User: A methionine sits on a loop amid the mostly helical binding site of this target, an HPt domain-containing protein from Lachnospiraceae. How does a 63-residue minibinder fit around it?

The target sequence, possibly one domain of the protein: MLTIEKLKEYGADTDEGLKRCMGNEGLYLRLAAMAAQQPEFGQLENYIKDHDMKSAFQAAHSLKGVIGNLSITPLYEKVCEITELLRYESPADYDDLVKTIIELRDKYRSLCE

The starting binder: QPVTPREFAEYLAAVETPPEEAMEDMAGLAFSFFSPEEPEDREVVEAARRLVRRARRRARRRQ

Predicted structure:
Amino acid sequence: MLTIEKLKEYGADTDEGLKRCMGNEGLYLRLAAMAAQQPEFGQLENYIKDHDMKSAFQAAHSLKGVIGNLSITPLYEKVCEITELLRYESPADYDDLVKTIIELRDKYRSLCE
Amino acid sequence: QPVTPREFAEYLAAVETPPEEAMEDMAGLAFSFFSPEEPEDREVVEAARRLVRRARRRARRRQ
């Protein structure tokens, strides 16, 4: 079950996340648990596999918004990285970046168990 | 226990007098999770849009 303590251990800025939810801890924790289940993680993975970089950008950009608004910093940093690379269509090892993001998402999901 | 669109709309409606930044932060959370293209989400997205308009109107009056 997700807790403020587990989020802090993961590296989330929970003070900022709670502030964005106006101190409503229950709301923040429920939204943070929902973020772990966002379908855009799988969509991003599939779009990169299919070389659909415009759709990959849209999925990454959506994840950036969700993760950033909850201040889930380690995941946010990697999602920001891939989003900017996709925005400018920069050469990069996108398969490796997605693998890292999915691993971070899976570690995050384990906190919700 | 996912937050439903209705529950988040009720939360947004209960926000009485937050600072303008907090109003926009809360709307941003709604926009992150809910889409105007989904019929079930239309109410919460419109509530979030109203909150942003209200926050920006208040900020102008304070300048």
């Amino acid at each position: 079950m997700l807790t403020i303590e587990k989020l802090k251990e993961y590296g989330a800025d929970t003070d900022e996340g709670l502030k964005r939810c106006m101190g409503n801890e229950g709301l923040y924790l429920r939204l943070a648990a929902m973020a772990a289940q966002q379908p855009e993680f799988g969509q991003l993975e599939n779009y990169i596999k299919d070389h659909d970089m415009k759709s990959a950008f849209q999925a990454a950009h959506s994840l950036k918004g969700v993760i950033g608004n909850l201040s889930i910093t380690p995941l946010y940093e990697k999602v920001c990285e891939i989003t900017e690379l996709l925005r400018y269509e920069s050469p990069a090892d996108y398969d490796d970046l997605v693998k890292t993001i999915i691993e971070l998402r899976d570690k995050y999901r384990s906190l919700c168990e | 226990q996912p937050v439903t669109p209705r529950e988040f709309a009720e939360y947004l409606a209960a926000v009485e007098t937050p600072p303008e930044e907090a109003m926009e932060d809360m709307a941003g959370l709604a926009f992150s999770f809910f889409s105007p293209e989904e019929p079930e989400d239309r109410e919460v997205v419109e509530a979030a849009r109203r909150l942003v308009r209200r926050a920006r109107r208040r900020a102008r009056r304070r300048q």

Reply: That methionine is the target's M22, met by the binder's V15, P18, A22 and M26. The binder's opening loop and first helix lie against target L27, R30, L31 and M34, while its second helix reaches from target R20 to V66, N69 and L70. Every structure and outcome here reflects how a prediction model sees the interface, and none is measured in a lab.

User: What happens with the binder mutation V3A?

Reply: Computed binding goes down sharply from the starting design. V3, in the opening loop, nestles among target L27, R30, L31 and M34, and with alanine the model cannot place the binder reliably. A lone methyl probably leaves this largely greasy patch underfilled.

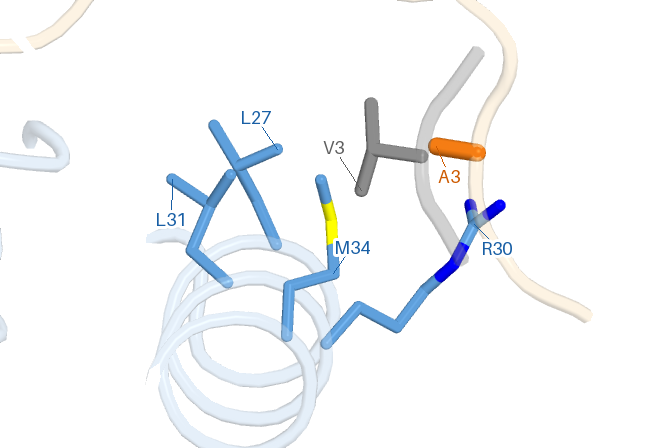
V3A laid onto the earlier pose near target L27, R30, L31 and M34, with the old side chain gray, the new one orange and target residues blue. The close-ups each come from a single predicted structure, whose polar contacts are dashed; the text counts only contacts that most of the models share.

User: And Y11F?

Reply: This candidate is expected to be a stronger binder and becomes the parent, the best design so far, on which further mutations are made. In the first helix, tyrosine touches only target L27, while phenylalanine also reaches C21 and M22. Some second-helix contacts disappear, but a ring without a hydroxyl seems to suit these nonpolar neighbors.

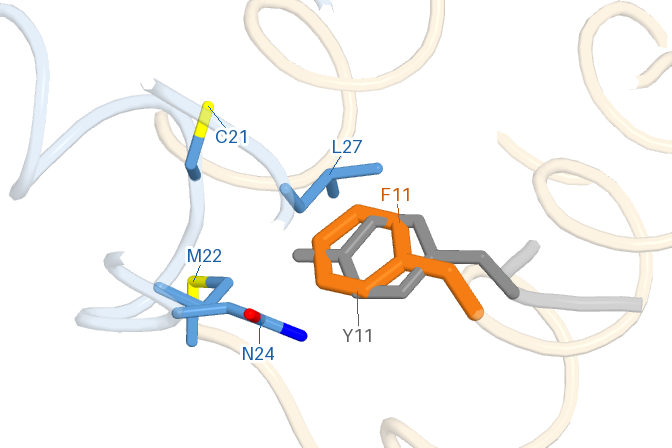
Y11F near target C21, M22, N24 and L27.

User: What about E7A+M26K?

Reply: The pair is far less likely to bind, by the model, and yields no dependable pose. Alanine removes the first helix's salt bridge to target R30, and lysine puts a charge where the second helix's M26 rests on target M22. Either could be costly.

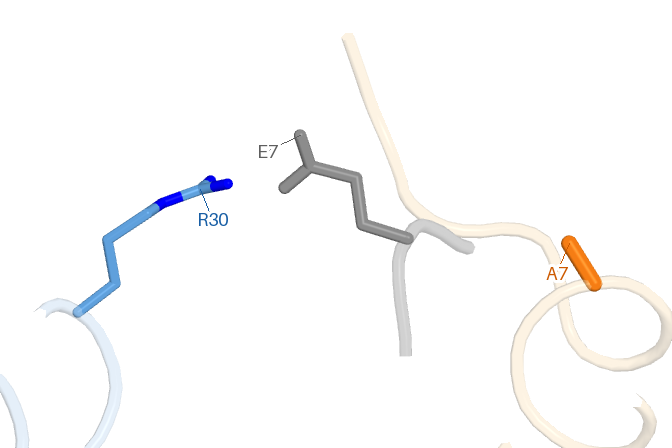
E7A laid onto the earlier pose beside target R30.

User: How does Q1M+A22L fare?

Reply: Computed binding goes up, making this the new parent. Binder residue 1 keeps its backbone hydrogen bond to target R30. In the second helix, residue 22 trades target M22 for K19, whose long carbon stem can accommodate a leucine, and binder P19 now meets M22. Neither mutation can be credited alone.

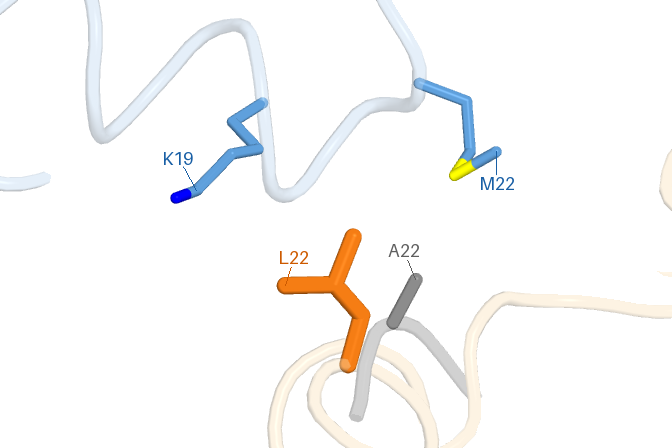
A22L near target K19 and M22.

User: And P2A+G28L?

Reply: It is expected to be a weaker binder than the parent. Loop residue 2 still touches target M34 and hydrogen bonds to R30, and second-helix residue 28 only grazes target N69 either way. Binder L29 loses target R20. Lost proline rigidity or added bulk might matter, but the contacts say little.

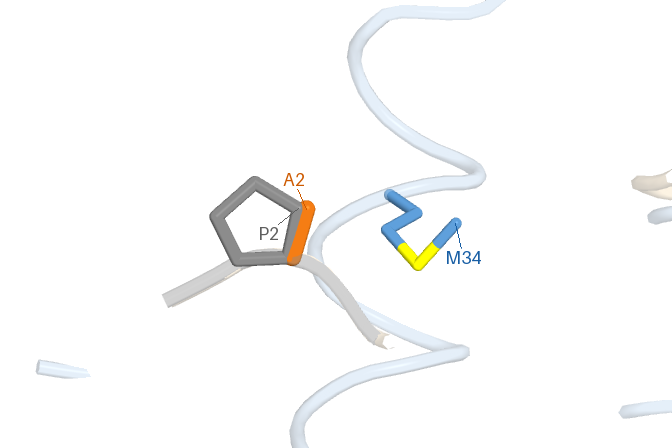
P2A beside target M34.

User: What does F11Y do?

Reply: Computed binding goes down, so phenylalanine stays. Tyrosine keeps target C21, M22 and L27 and even adds a hydrogen bond to the C21 backbone. Perhaps that bond does not repay the cost of taking a hydroxyl out of water.

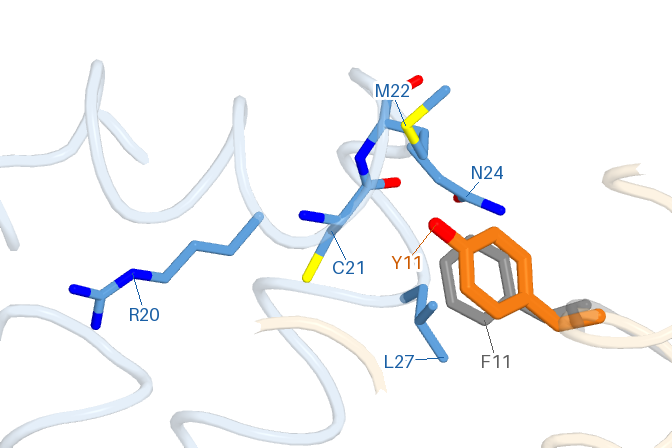
F11Y near target C21, M22 and L27.

User: What about M1Y+V3F?

Reply: By the model, this candidate is much less likely to bind. No trustworthy pose remains to show the opening loop's hold on target L27, R30, L31 and M34. Phenylalanine may overcrowd the space that valine fits, though the tyrosine could also be responsible.

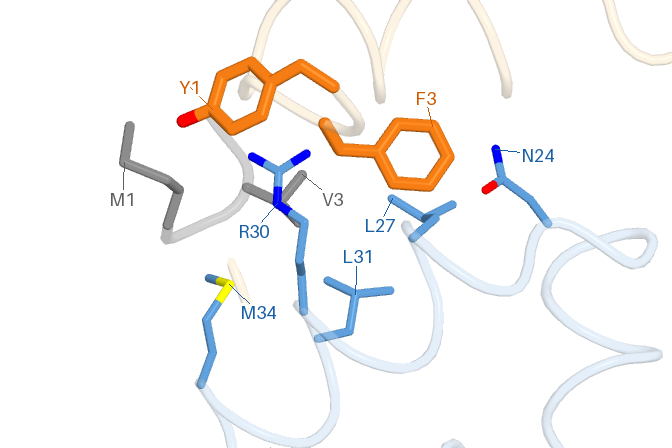
M1Y+V3F laid onto the earlier pose near target L27, R30, L31 and M34.

User: And E37G?

Reply: Computed binding stays about level, and the parent is kept. This binder loop position has no lasting target contact as either residue, although binder F8 picks up target L27.

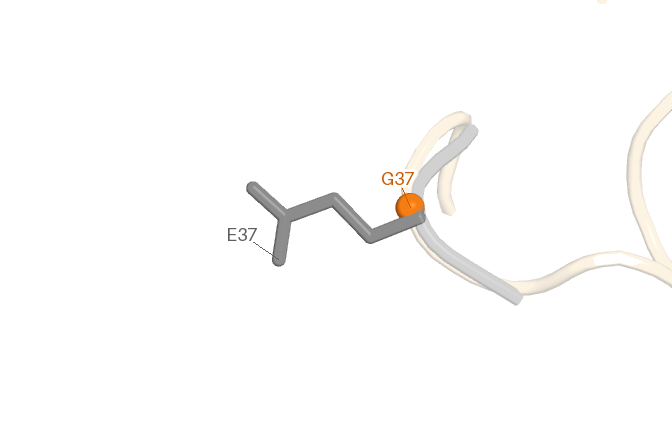
E37G, with no target residue close enough to draw.

User: How about D25W?

Reply: The model makes it less likely to bind. D25, in the second helix, forms a salt bridge with target R20. Tryptophan leans on R20, C21 and N69 and hydrogen bonds to the N69 backbone, but the charge pair is gone, and binder P19 and M26 leave target M22. The new contacts apparently fail to make up for those losses.

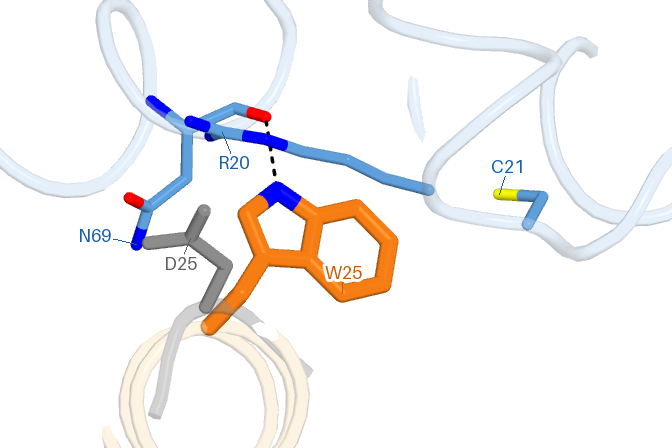
D25W near target R20, C21 and N69.

User: What comes of E7D+V15I?

Reply: A far weaker binder is expected. The shorter aspartate still pairs with target R30, while isoleucine in the loop only brushes target M22, where valine sits snugly. Both spots may be sensitive to shape, but the pair does not separate their effects.

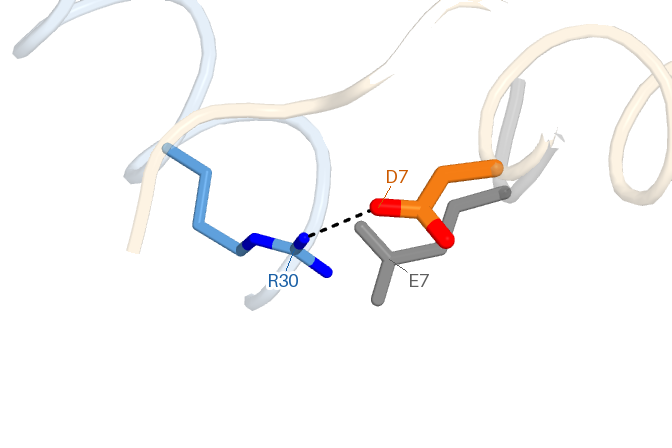
E7D beside target R30.

User: And F8Y+F11I?

Reply: Computed binding goes down. In the first helix, residue 8 shifts from target L31 to L27, and isoleucine at 11 keeps L27 but loses C21 and M22. It may lack the ring's reach, although both mutations could contribute.

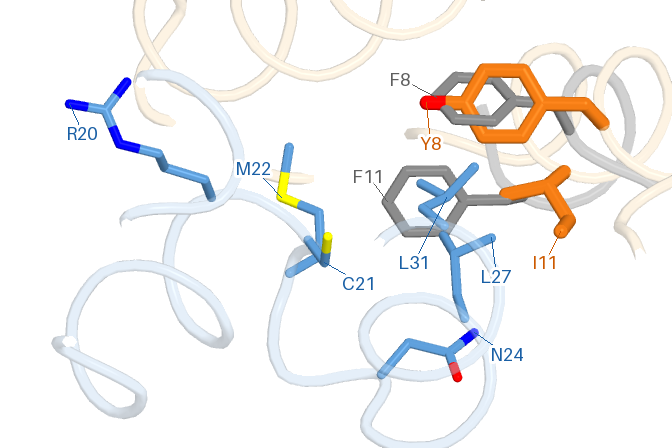
F8Y+F11I near target C21, M22, L27 and L31.

User: What about F8Y+D25E?

Reply: It is about as likely to bind as the parent, by the model, and is not carried forward. Y8 again moves to target L27, and E25 touches target R20 without the salt bridge. That bridge therefore looks dispensable here, unless the two mutations offset each other.

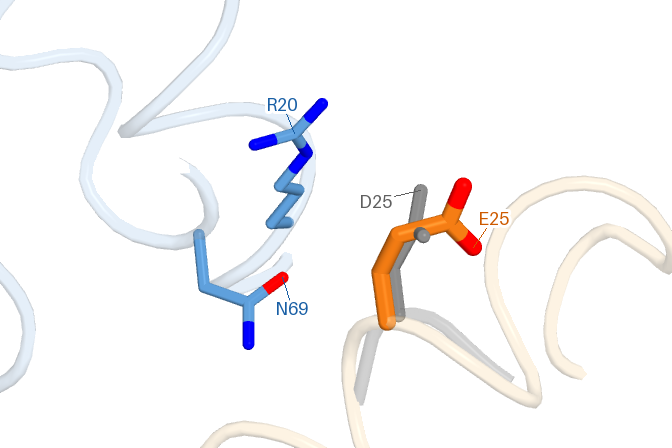
D25E near target R20 and N69.

User: How does L29I+D41E fare?

Reply: The candidate is expected to be a stronger binder and takes over as the parent. In the second helix, residue 29 keeps target N69 and exchanges R20 and L70 for L31, while binder F8 moves from target L31 to L27. Residue 41, in the third helix, stays clear of the target. Isoleucine's branched shape may fit better, but its effect is not isolated.

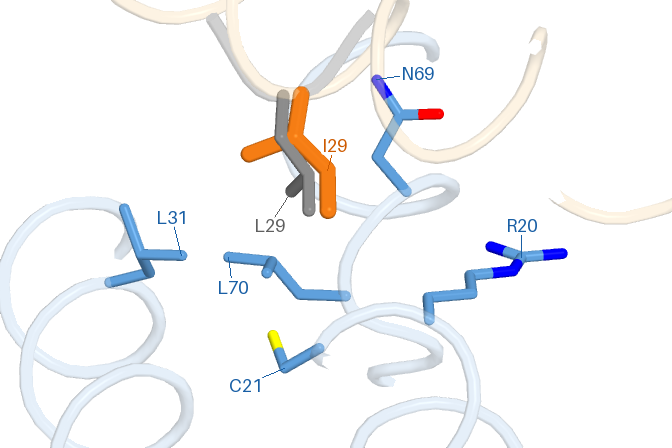
L29I near target R20, L31, N69 and L70.

User: And E38T?

Reply: Computed binding drops steeply. Neither residue at this binder loop position holds on to the target, and the only new contact is binder I29 with target R20, so the contacts leave the drop unexplained.

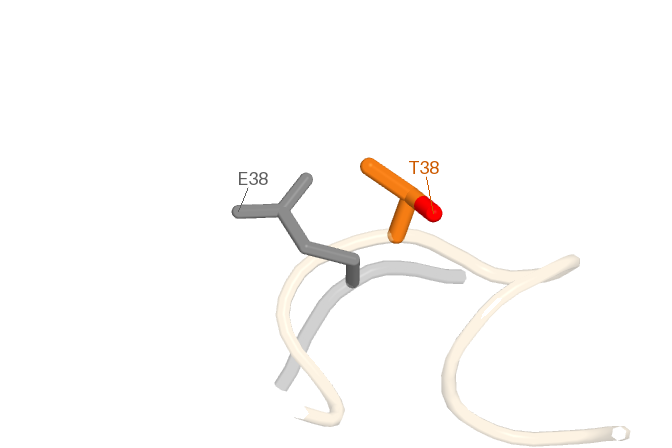
E38T, with no target residue near enough to show.

User: What happens with P2V+L22R?

Reply: The model finds it much less likely to bind. V2 keeps proline's contacts, but binder M1 loses its hydrogen bond to target R30. Binder residue 22 swings from target K19 to M22, where binder P18 replaces P19. Arginine may be unwelcome near the positive K19 and R20, and losing proline may loosen the loop.

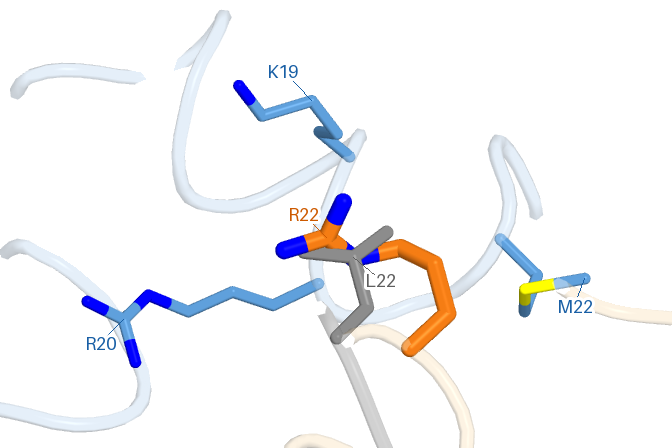
L22R near target K19, R20 and M22.

User: What about E7Y?

Reply: Computed binding goes down by a wide margin. Tyrosine gives up the salt bridge to target R30 and settles against L27. As a single mutation, this suggests that nonpolar contact is a poor substitute for that charge pair.

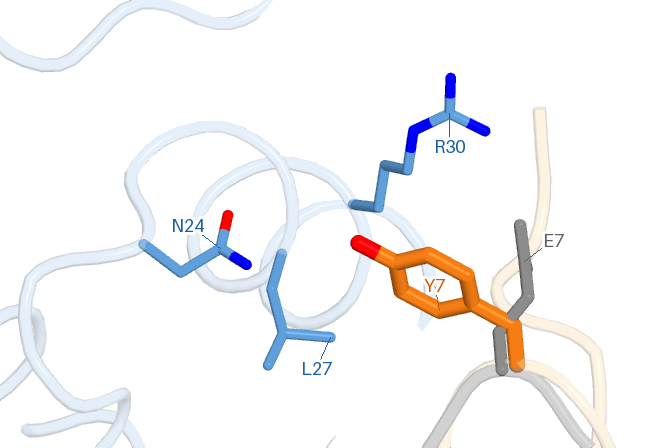
E7Y near target N24, L27 and R30.

User: And F11Y+E37G?

Reply: This is expected to be a much weaker binder. Y11 again touches target C21, M22 and L27 and bonds to the C21 backbone, while G37 stays off the target. The direction matches F11Y alone, but the contacts do not account for the larger fall.

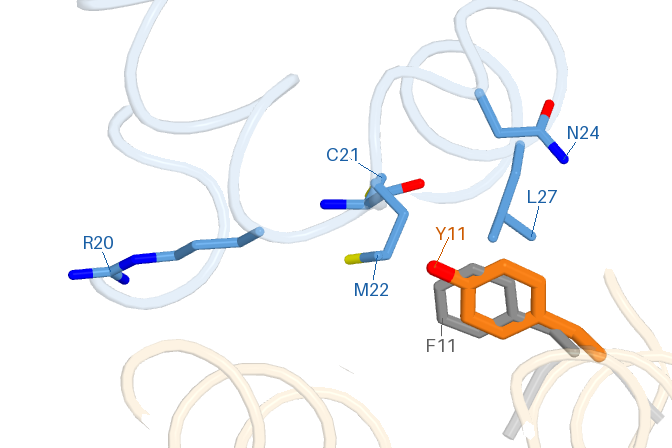
F11Y near target R20, C21, M22 and L27.

User: How about F31L?

Reply: It is less likely to bind, by the model. Binder residue 31, in the second helix, has no consistent target contact before or after. The ring might support the binder's own fold, but the interface offers no explanation.

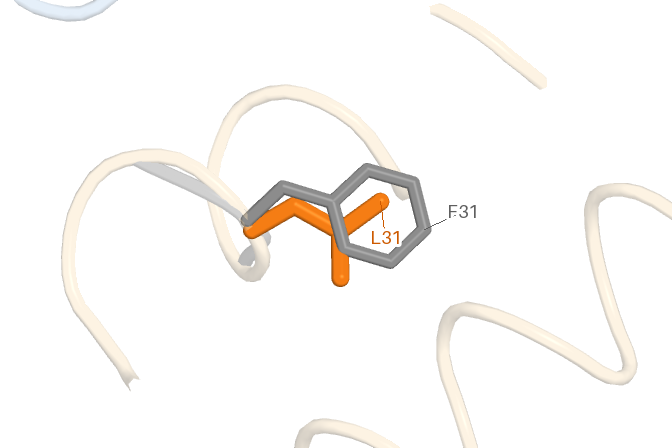
F31L, with no target residue in drawing range.

User: What does P2W+F33D do?

Reply: Computed binding plunges, and the model finds no convincing pose. In the parent, second-helix F33 lies among target L31, M34, A35, Q38, V66 and L70. Burying a charge in that mostly nonpolar pocket is probably costly, though tryptophan replacing P2 beside target M34 may add to the damage.

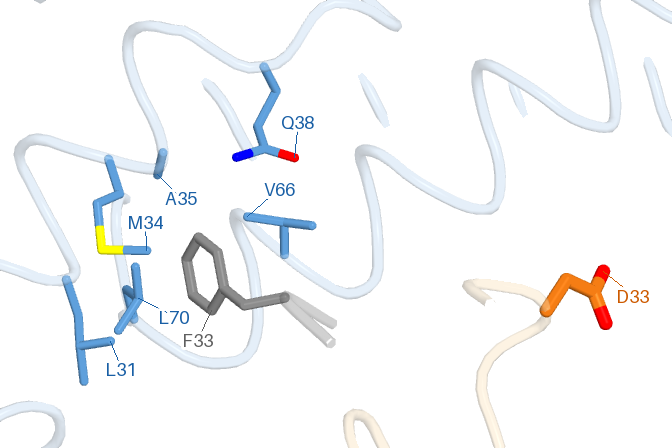
F33D laid onto the earlier pose near target L31, M34, A35, Q38, V66 and L70.

User: Which design comes out best overall?

Reply: The one carrying Q1M+Y11F+A22L+L29I+D41E. It is expected to be a far stronger binder than the start, and its interface is confidently predicted.

Its sequence: MPVTPREFAEFLAAVETPPEELMEDMAGIAFSFFSPEEPEEREVVEAARRLVRRARRRARRRQ

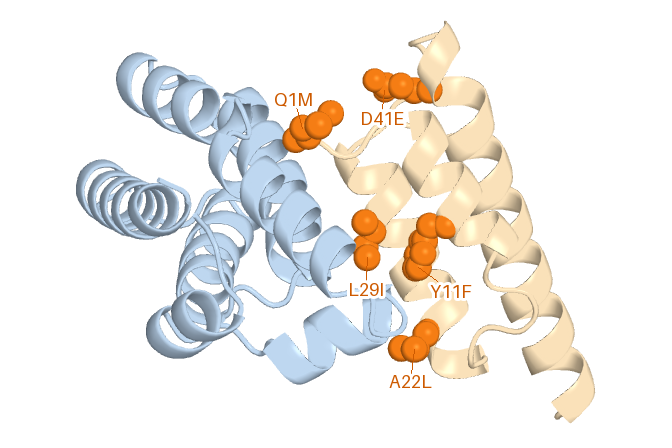
The whole final complex, with the target pale blue, the binder pale orange and side chains that differ from the start as orange spheres.

User: So what does this target want from a binder?

Reply: The predictions favor well-fitted nonpolar side chains beside a key charge pair. Binder position 3 does best with valine against target L27, R30, L31 and M34, position 7 with glutamate facing R30, and position 11 with phenylalanine across C21, M22 and L27. These have the clearest support, from single mutations.

The best design also keeps P2 at target M34, F33 in the pocket around target V66 and L70, and V15, P19 and M26 around target M22. It places L22 by target K19 and I29 by target L31. The evidence for these comes from combined mutations or contacts alone. Near target R20, an acid at 25 is favored over tryptophan, while binder G28 and S32 hydrogen bond to target N69.

The predictions argue against shrinking V3, removing the charge at 7 or adding a hydroxyl at 11, and more tentatively against bulk at 3, arginine at 22 or a charge at 26 or 33. They also favor keeping the binder's F31 and E38, even though neither makes steady contact with the target.